The starting design is a 116-residue nanobody directed at the lysozyme inhibitor LprI-like N-terminal domain-containing protein of an uncultured Sulfurovum species.

Target: MKKTITLCLALLLGTSIYALAEGGIECKEDGTQMEMNKCAYDDFLRADRELNHIYQALRRAKRENILYLRNLRKAQKAWLVYRDADLDAQFSCEGGDLRSCFGSMYGLSLNSAKAELTNQRIKILREQLEEANL

Starting design: QVQLVESGGGLVRTGGSLRLSCAASGSIFSILAAKWYRQAPGLQREWIATITVLGATYYASSVEGRFTGSRENEETVYLYLNNLEPEDTAVYYCEVGLRYSPNDYWGQGTQVTVSS

Co-folded model of the target and the binder:
């Protein structure tokens, strides 16, 4: 719990700084650009919650395999670092003003990419969970 | 200089299909997101679909299940229109954001006409 709580909270908290910037706006897919951006943010929050759920379920299913649990934690930490670093590379902006580099669709693009990468990880872990439960 | 071009419109019978394309010519930067809109005569422009940088899609309820957006490559997205109905008759527009550009770009539109 202590080791994985920090990782799970960091998963939620580490990405929530970007997510909180969108949190005051309602998702409307046919709305303003900010409302559309919020829809992608909500997709990411949903994916993040599901990833944490699947990760915790997999840890419970494998609780007797200490080596697996150690390796899974290391893999998940590395994956989180990779995901965020890859997005940082894709959304690099010299000069620091993201709006000038990416326009009004930045939030939509970043959050949908983060959600998609997170969904891919969910698929991988869900397959392992399904195997563990057989 | 970036030019955004929609194409693939035309006349089709009810139940028919079309593939619209939206291409950002003159740019080496990838499309971050593309949004499809349509405007029928006498009506306001209606959002119908969004395709994002890694291929996630969003659809208006009026077209979900019939229209499919996809990303062909870094400068081109498609909108597949299936099971077309007369009320789908409209000019279809795309709006895109590009990497490393502060601007959003619109095309001139492509006409889709669905006959009974």
């Amino acid at each position: 719990m202590k080791k994985t709580i920090t990782l799970c909270l960091a998963l939620l908290l580490g990405t929530s700084i970007y997510a909180l910037a969108e949190g005051g706006i309602e998702c409307k897919e046919d709305g303003t650009q900010m409302e559309m951006n919020k829809c992608a943010y909500d997709d990411f929050l949903r994916a993040d919650r599901e990833l944490n759920h699947i990760y915790q379920a997999l840890r419970r299913a494998k609780r007797e395999n200490i080596l697996y649990l150690r390796n899974l934690r290391k893999a998940q930490k590395a994956w989180l670092v990779y995901r965020d670093a890859d997005l940082d590379a894709q959304f690099s902006c010299e000069g620091g003003d993201l709006r000038s580099c990416f326009g009004s669709m930045y939030g939509l693009s970043l959050n949908s990419a983060k959600a998609e990468l997170t969904n891919q990880r969910i698929k991988i872990l869900r397959e392992q969970l399904e195997e563990a439960n057989l | 200089q970036v030019q955004l071009v929609e194409s693939g419109g035309g006349l089709v019978r009810t139940g028919g299909s079309l593939r619209l394309s939206c291409a950002a010519s003159g740019s080496i930067f990838s499309i971050l997101a593309a949004k499809w809109y349509r405007q029928a005569p006498g009506l306001q422009r209606e959002w119908i679909a969004t395709i994002t940088v890694l291929g996630a899609t969003y659809y208006a309820s009026s077209v979900e299940g019939r229209f499919t957006g996809s990303r062909e490559n870094e400068e081109t997205v498609y909108l597949y229109l299936n099971n077309l109905e007369p009320e789908d008759t409209a000019v279809y527009y795309c709006e895109v954001g590009l990497r490393y550009s502060p601007n959003d770009y619109w095309g001139q539109g492509t006409q889709v006409t669905v006959s009974s």

All structures and effects on binding are computational judgments from modelling the interface, not measurements. Numbering is sequential along each chain, and residues belong to the binder unless marked as the target's.

In CDR1, L32 rests against target F91, F102 and S109, while A33 and K35 meet target M105. CDR2 lies along the helix carrying target L108, S112 and A113. In CDR3, Y100 and S101 pair backbone to backbone with target C101. Framework W47 covers target E29, D30 and M36.

## Step 1: T52->I and S101->A

The pair is predicted to be tolerated, scoring level with the starting design, which remains the current lead. I52 gives up threonine's hydrogen bond to target S112 but extends its packing to target S109. A101 keeps the backbone pairing, which needs no hydroxyl.

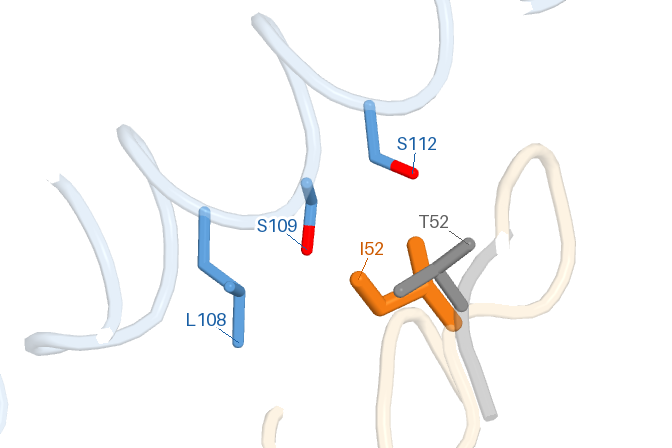
T52->I beside target L108, S109 and S112, with the old side chain gray, the new one orange and target residues blue. Only one of the repeated predictions is pictured each time, with dashes for its possible hydrogen bonds; only those that persist from model to model count as bonds in the text.

## Step 2: A33->T and S101->R

This variant scores far below the current lead and cannot be placed reliably. A branched threonine may crowd target M105, where alanine fits, or the long arginine may disturb the pairing with target C101.

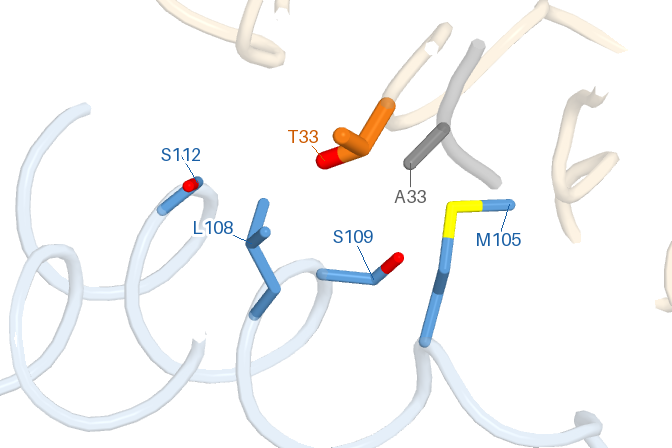
A33->T with target M105, L108, S109 and S112.

## Step 3: L98->M and D104->Q

These changes are predicted to be neutral and are not kept. Position 98 only grazes target C101 with either side chain. Q104 trades a hydrogen bond to target S104 for packing against target M105, suggesting that the negative charge is dispensable.

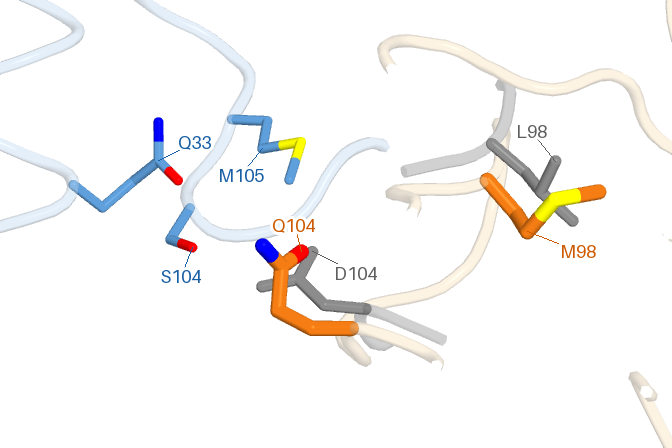
D104->Q and L98->M with target Q33, S104 and M105.

## Step 4: T50->K and D104->Q

The combination is predicted to be severely damaging, and no dependable complex emerges. Because Q104 is tolerated in step 3, suspicion falls on K50, which brings a long, charged side chain near hydrophobic target L108.

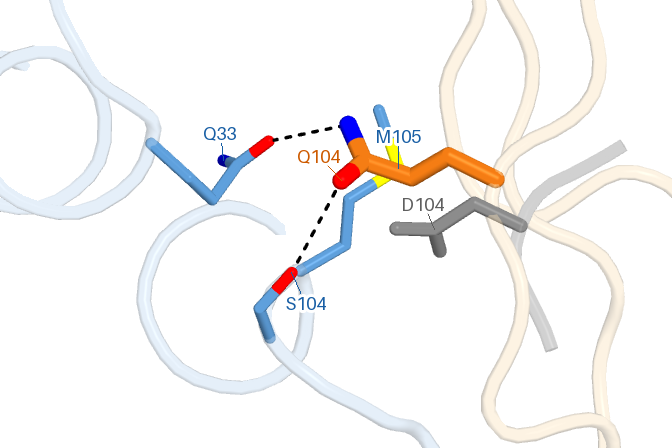
D104->Q with target Q33, S104 and M105.

## Step 5: T50->Y and G97->V

The design falls far below the current lead, with its placement uncertain. T50 and G97 only brush target L108 and M105, respectively, but light contact need not mean room for larger residues.

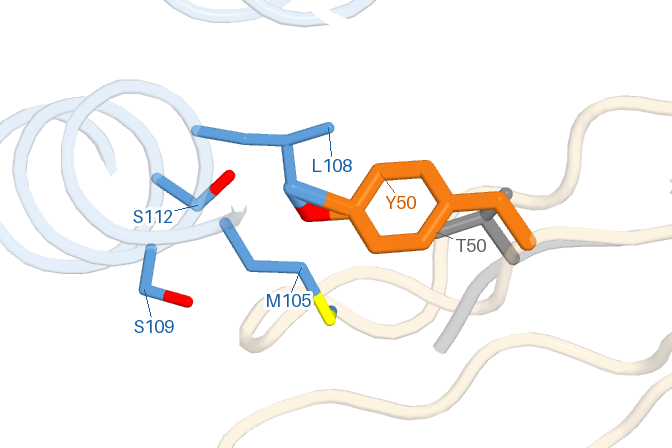
T50->Y with target M105, L108, S109 and S112.

## Step 6: L32->F and S101->K

Together these score far below the current lead and yield no trustworthy arrangement. Phenylalanine could upset the fit against target F91 and F102. Alternatively, as in step 2, a long positive residue at 101 may be unwelcome.

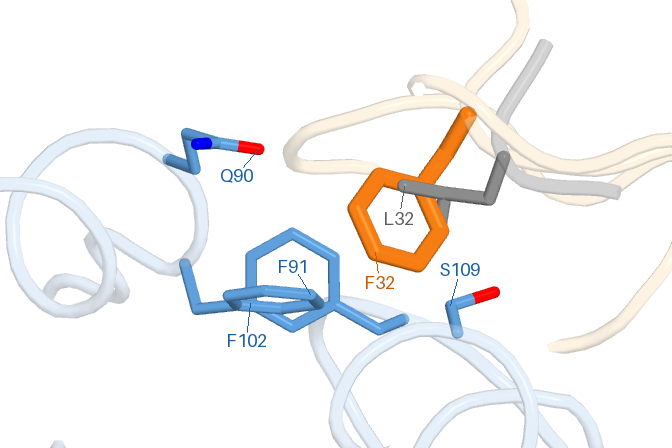
L32->F with target Q90, F91, F102 and S109.

## Step 7: L32->A and T52->A

The two alanines are predicted to be highly damaging, leaving the binding mode unresolved. Shortening both side chains probably strips packing from target F91, F102 and L108, and it removes the hydroxyl available to target S112.

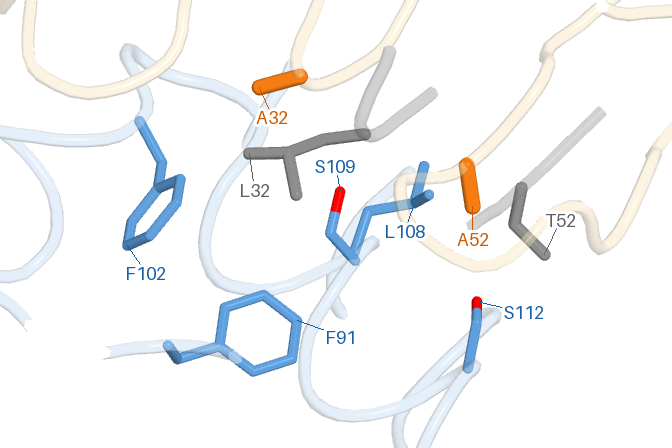
L32->A and T52->A with target F91, F102, L108 and S112.

## Step 8: L32->Y and V53->I

This pair is predicted to be advantageous and becomes the current lead. Y32 leaves target F91, lies against target F102, M105 and S109, and hydrogen-bonds to the backbone of target G103. I53 shifts from target A113 to target Q90 and F91, and both new residues bond to target S109 through their backbones. Y58 loses its contacts with target E29 and D43.

Tyrosine's ring and polar tip plausibly suit a hydrophobic patch edged by exposed backbone, though the credit cannot be divided between the changes.

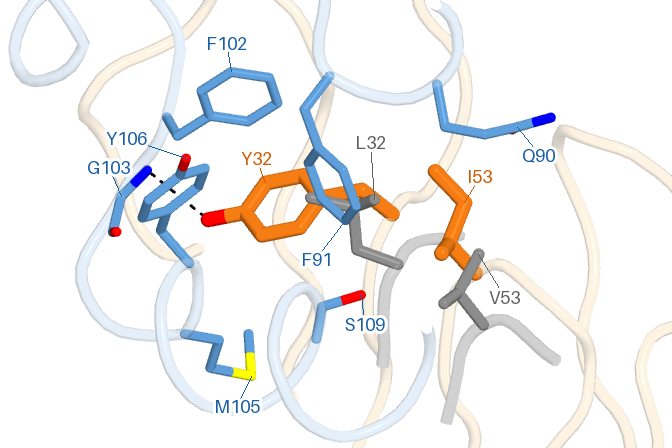
L32->Y and V53->I with target Q90, F91, F102, G103, M105 and S109.

## Step 9: T52->Q and R99->E

The result scores far below the current lead, without a credible complex. Glutamate cannot replace arginine as a side-chain hydrogen-bond donor to the backbone of target Q90, and glutamine may be too long to sit against target S109 and S112.

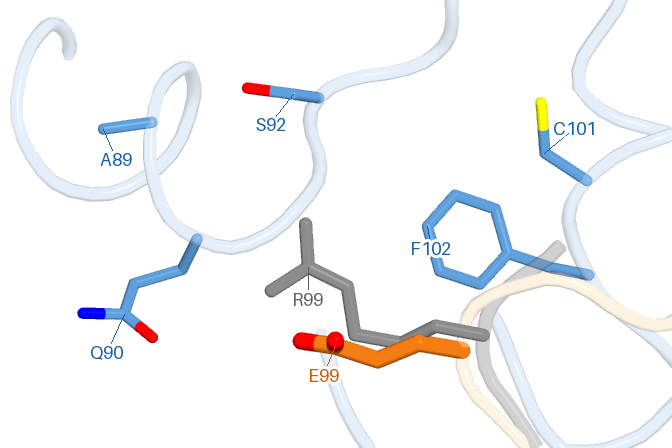
R99->E laid onto the earlier design's pose, with target A89, Q90 and S92.

## Step 10: L54->I and R99->L

These changes are predicted to be strongly damaging, and no reliable placement is found. Leucine at 99 also lacks a side-chain donor for target Q90. Moving the branch point at 54 could separately spoil packing against target Q90, A113 and L117.

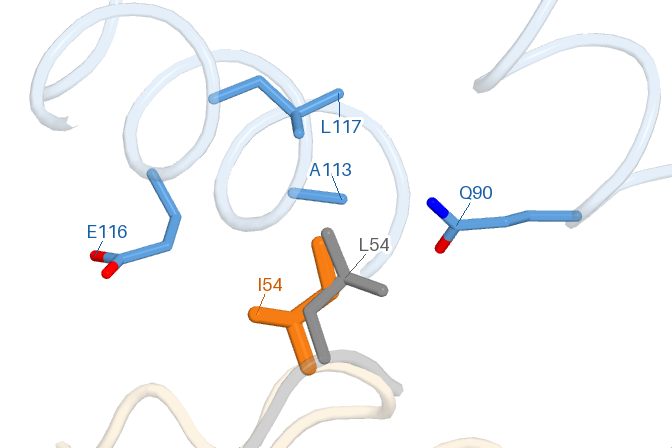
L54->I with target Q90, A113, E116 and L117.

## Step 11: T52->V and A56->G

The variant scores above the current lead and replaces it. V52, shaped like threonine but nonpolar, retains contact with target S109 and S112 and adds target L108. Where A56 has no steady contact, G56 forms a backbone hydrogen bond to target S112. L54 takes over from I53 against target F91. Nonpolar packing and glycine's flexibility may together seat CDR2 better on the helix.

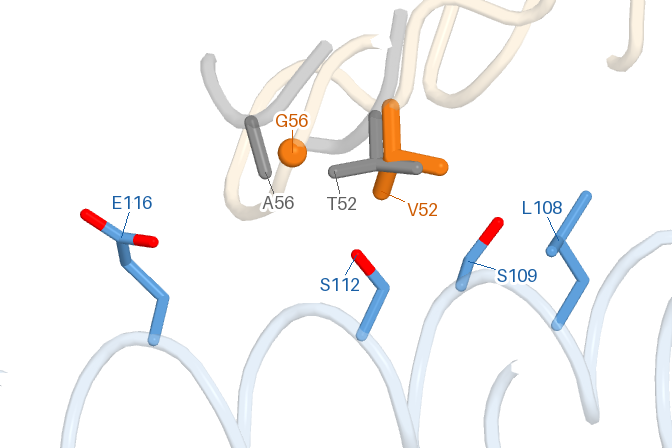
T52->V and A56->G with target L108, S109, S112 and E116.

## Step 12: G55->D and D104->N

This design scores far below the current lead and has no convincing docked position. G55 skims target S112, A113 and E116, so aspartate may bring crowding and charge repulsion. Asparagine could also alter the bonds from position 104 to target S104, although a neutral amide is tolerated in step 3.

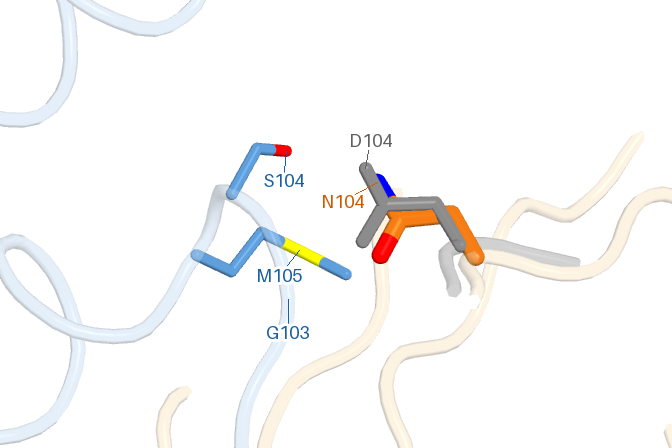
D104->N laid onto the earlier design's pose, with target G103, S104 and M105.

## Step 13: Y32->R and L54->F

The pair is predicted to be damaging and is dropped. R32 touches target F91 but forfeits tyrosine's packing and its bond to target G103. F54 leaves target Q90 and F91 and scarcely reaches target A113 and E116. Y58 regains its original contacts, apparently without making up for these losses.

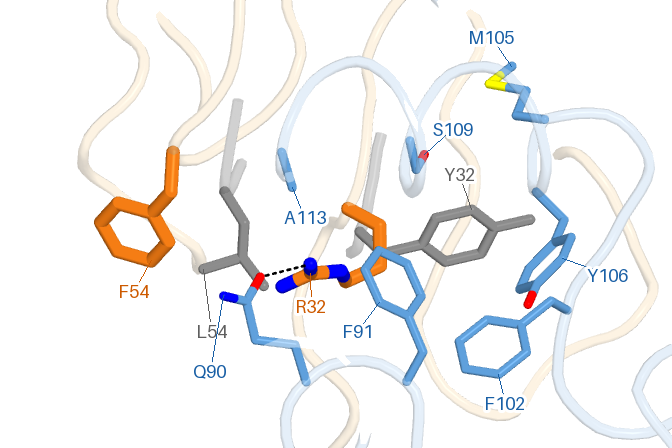
Y32->R and L54->F with target Q90, F91, F102, M105 and A113.

## Step 14: G56->Q and D104->L

The combination scores below the current lead. Q56 bonds to the backbone of target S112 and leans on target E116. L104 meets target M105 but loses the bonds to target S104, while P102 parts from target S100. A looser CDR3 could be responsible, but Q104 makes a similar trade in step 3, so the contacts do not settle the cause.

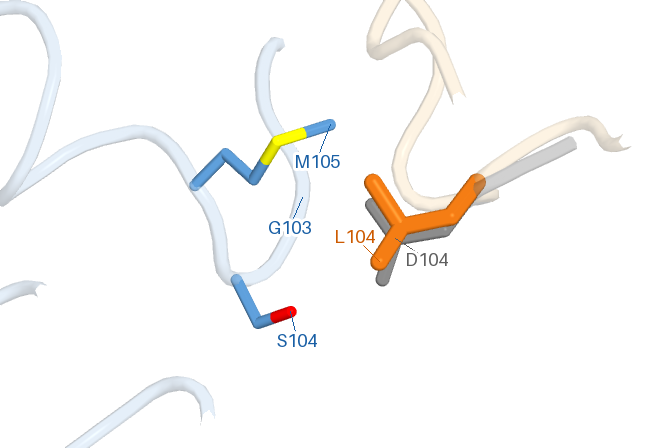
D104->L with target G103, S104 and M105.

## Step 15: G97->Q and N103->D

These changes are predicted to be very damaging, with no well-defined complex. G97 and N103 lightly touch target M105 and G103, respectively. As in step 5, there may be no room for a side chain at 97, though the new charge at 103 could also matter.

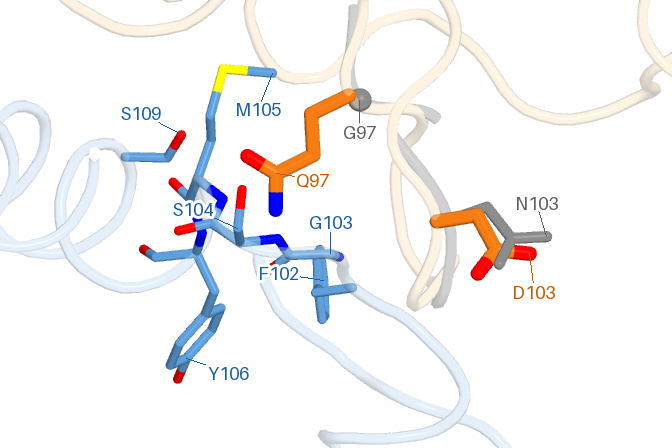
G97->Q and N103->D laid onto the earlier design's pose, with target G103, S104 and M105.

## The final design

The best design comes from step 11. It carries L32->Y, T52->V, V53->I and A56->G, scores far above the start and has a confidently predicted interface.

Final design: QVQLVESGGGLVRTGGSLRLSCAASGSIFSIYAAKWYRQAPGLQREWIATIVILGGTYYASSVEGRFTGSRENEETVYLYLNNLEPEDTAVYYCEVGLRYSPNDYWGQGTQVTVSS

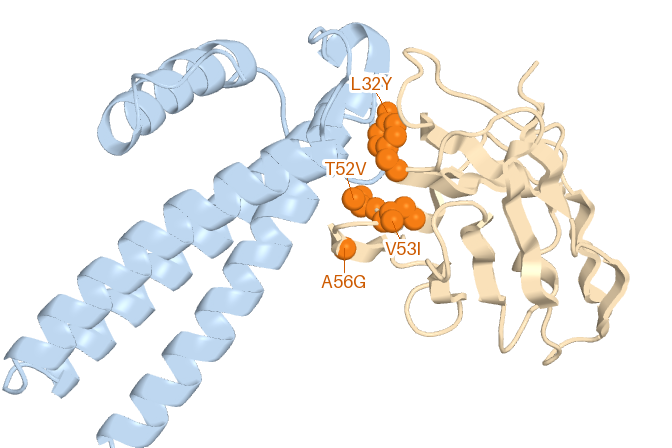
The final complex, with the target pale blue, the binder pale orange and side chains that differ from the start as orange spheres.

Because every step pairs changes, preferences at single positions are inferences. The predictions favor tyrosine at 32, covering target F102 and M105 while bonding to target G103. In CDR2 they favor a compact nonpolar residue at 52 against target L108, leucine at 54 against target Q90 and F91, and glycine at 56 beside target S112. I53 is retained, though without steady contact in the final model.

CDR3 contributes backbone pairing from Y100 and S101 to target C101, a donor at R99 for target Q90, and a polar residue at 104 near target S104. K35 and W47, never varied, cover target M36.

The predictions argue against enlarging A33, T50 or G97, placing long positive residues at 32 or 101, adding an acid at 55, replacing R99, or trimming both 32 and 52 to alanine.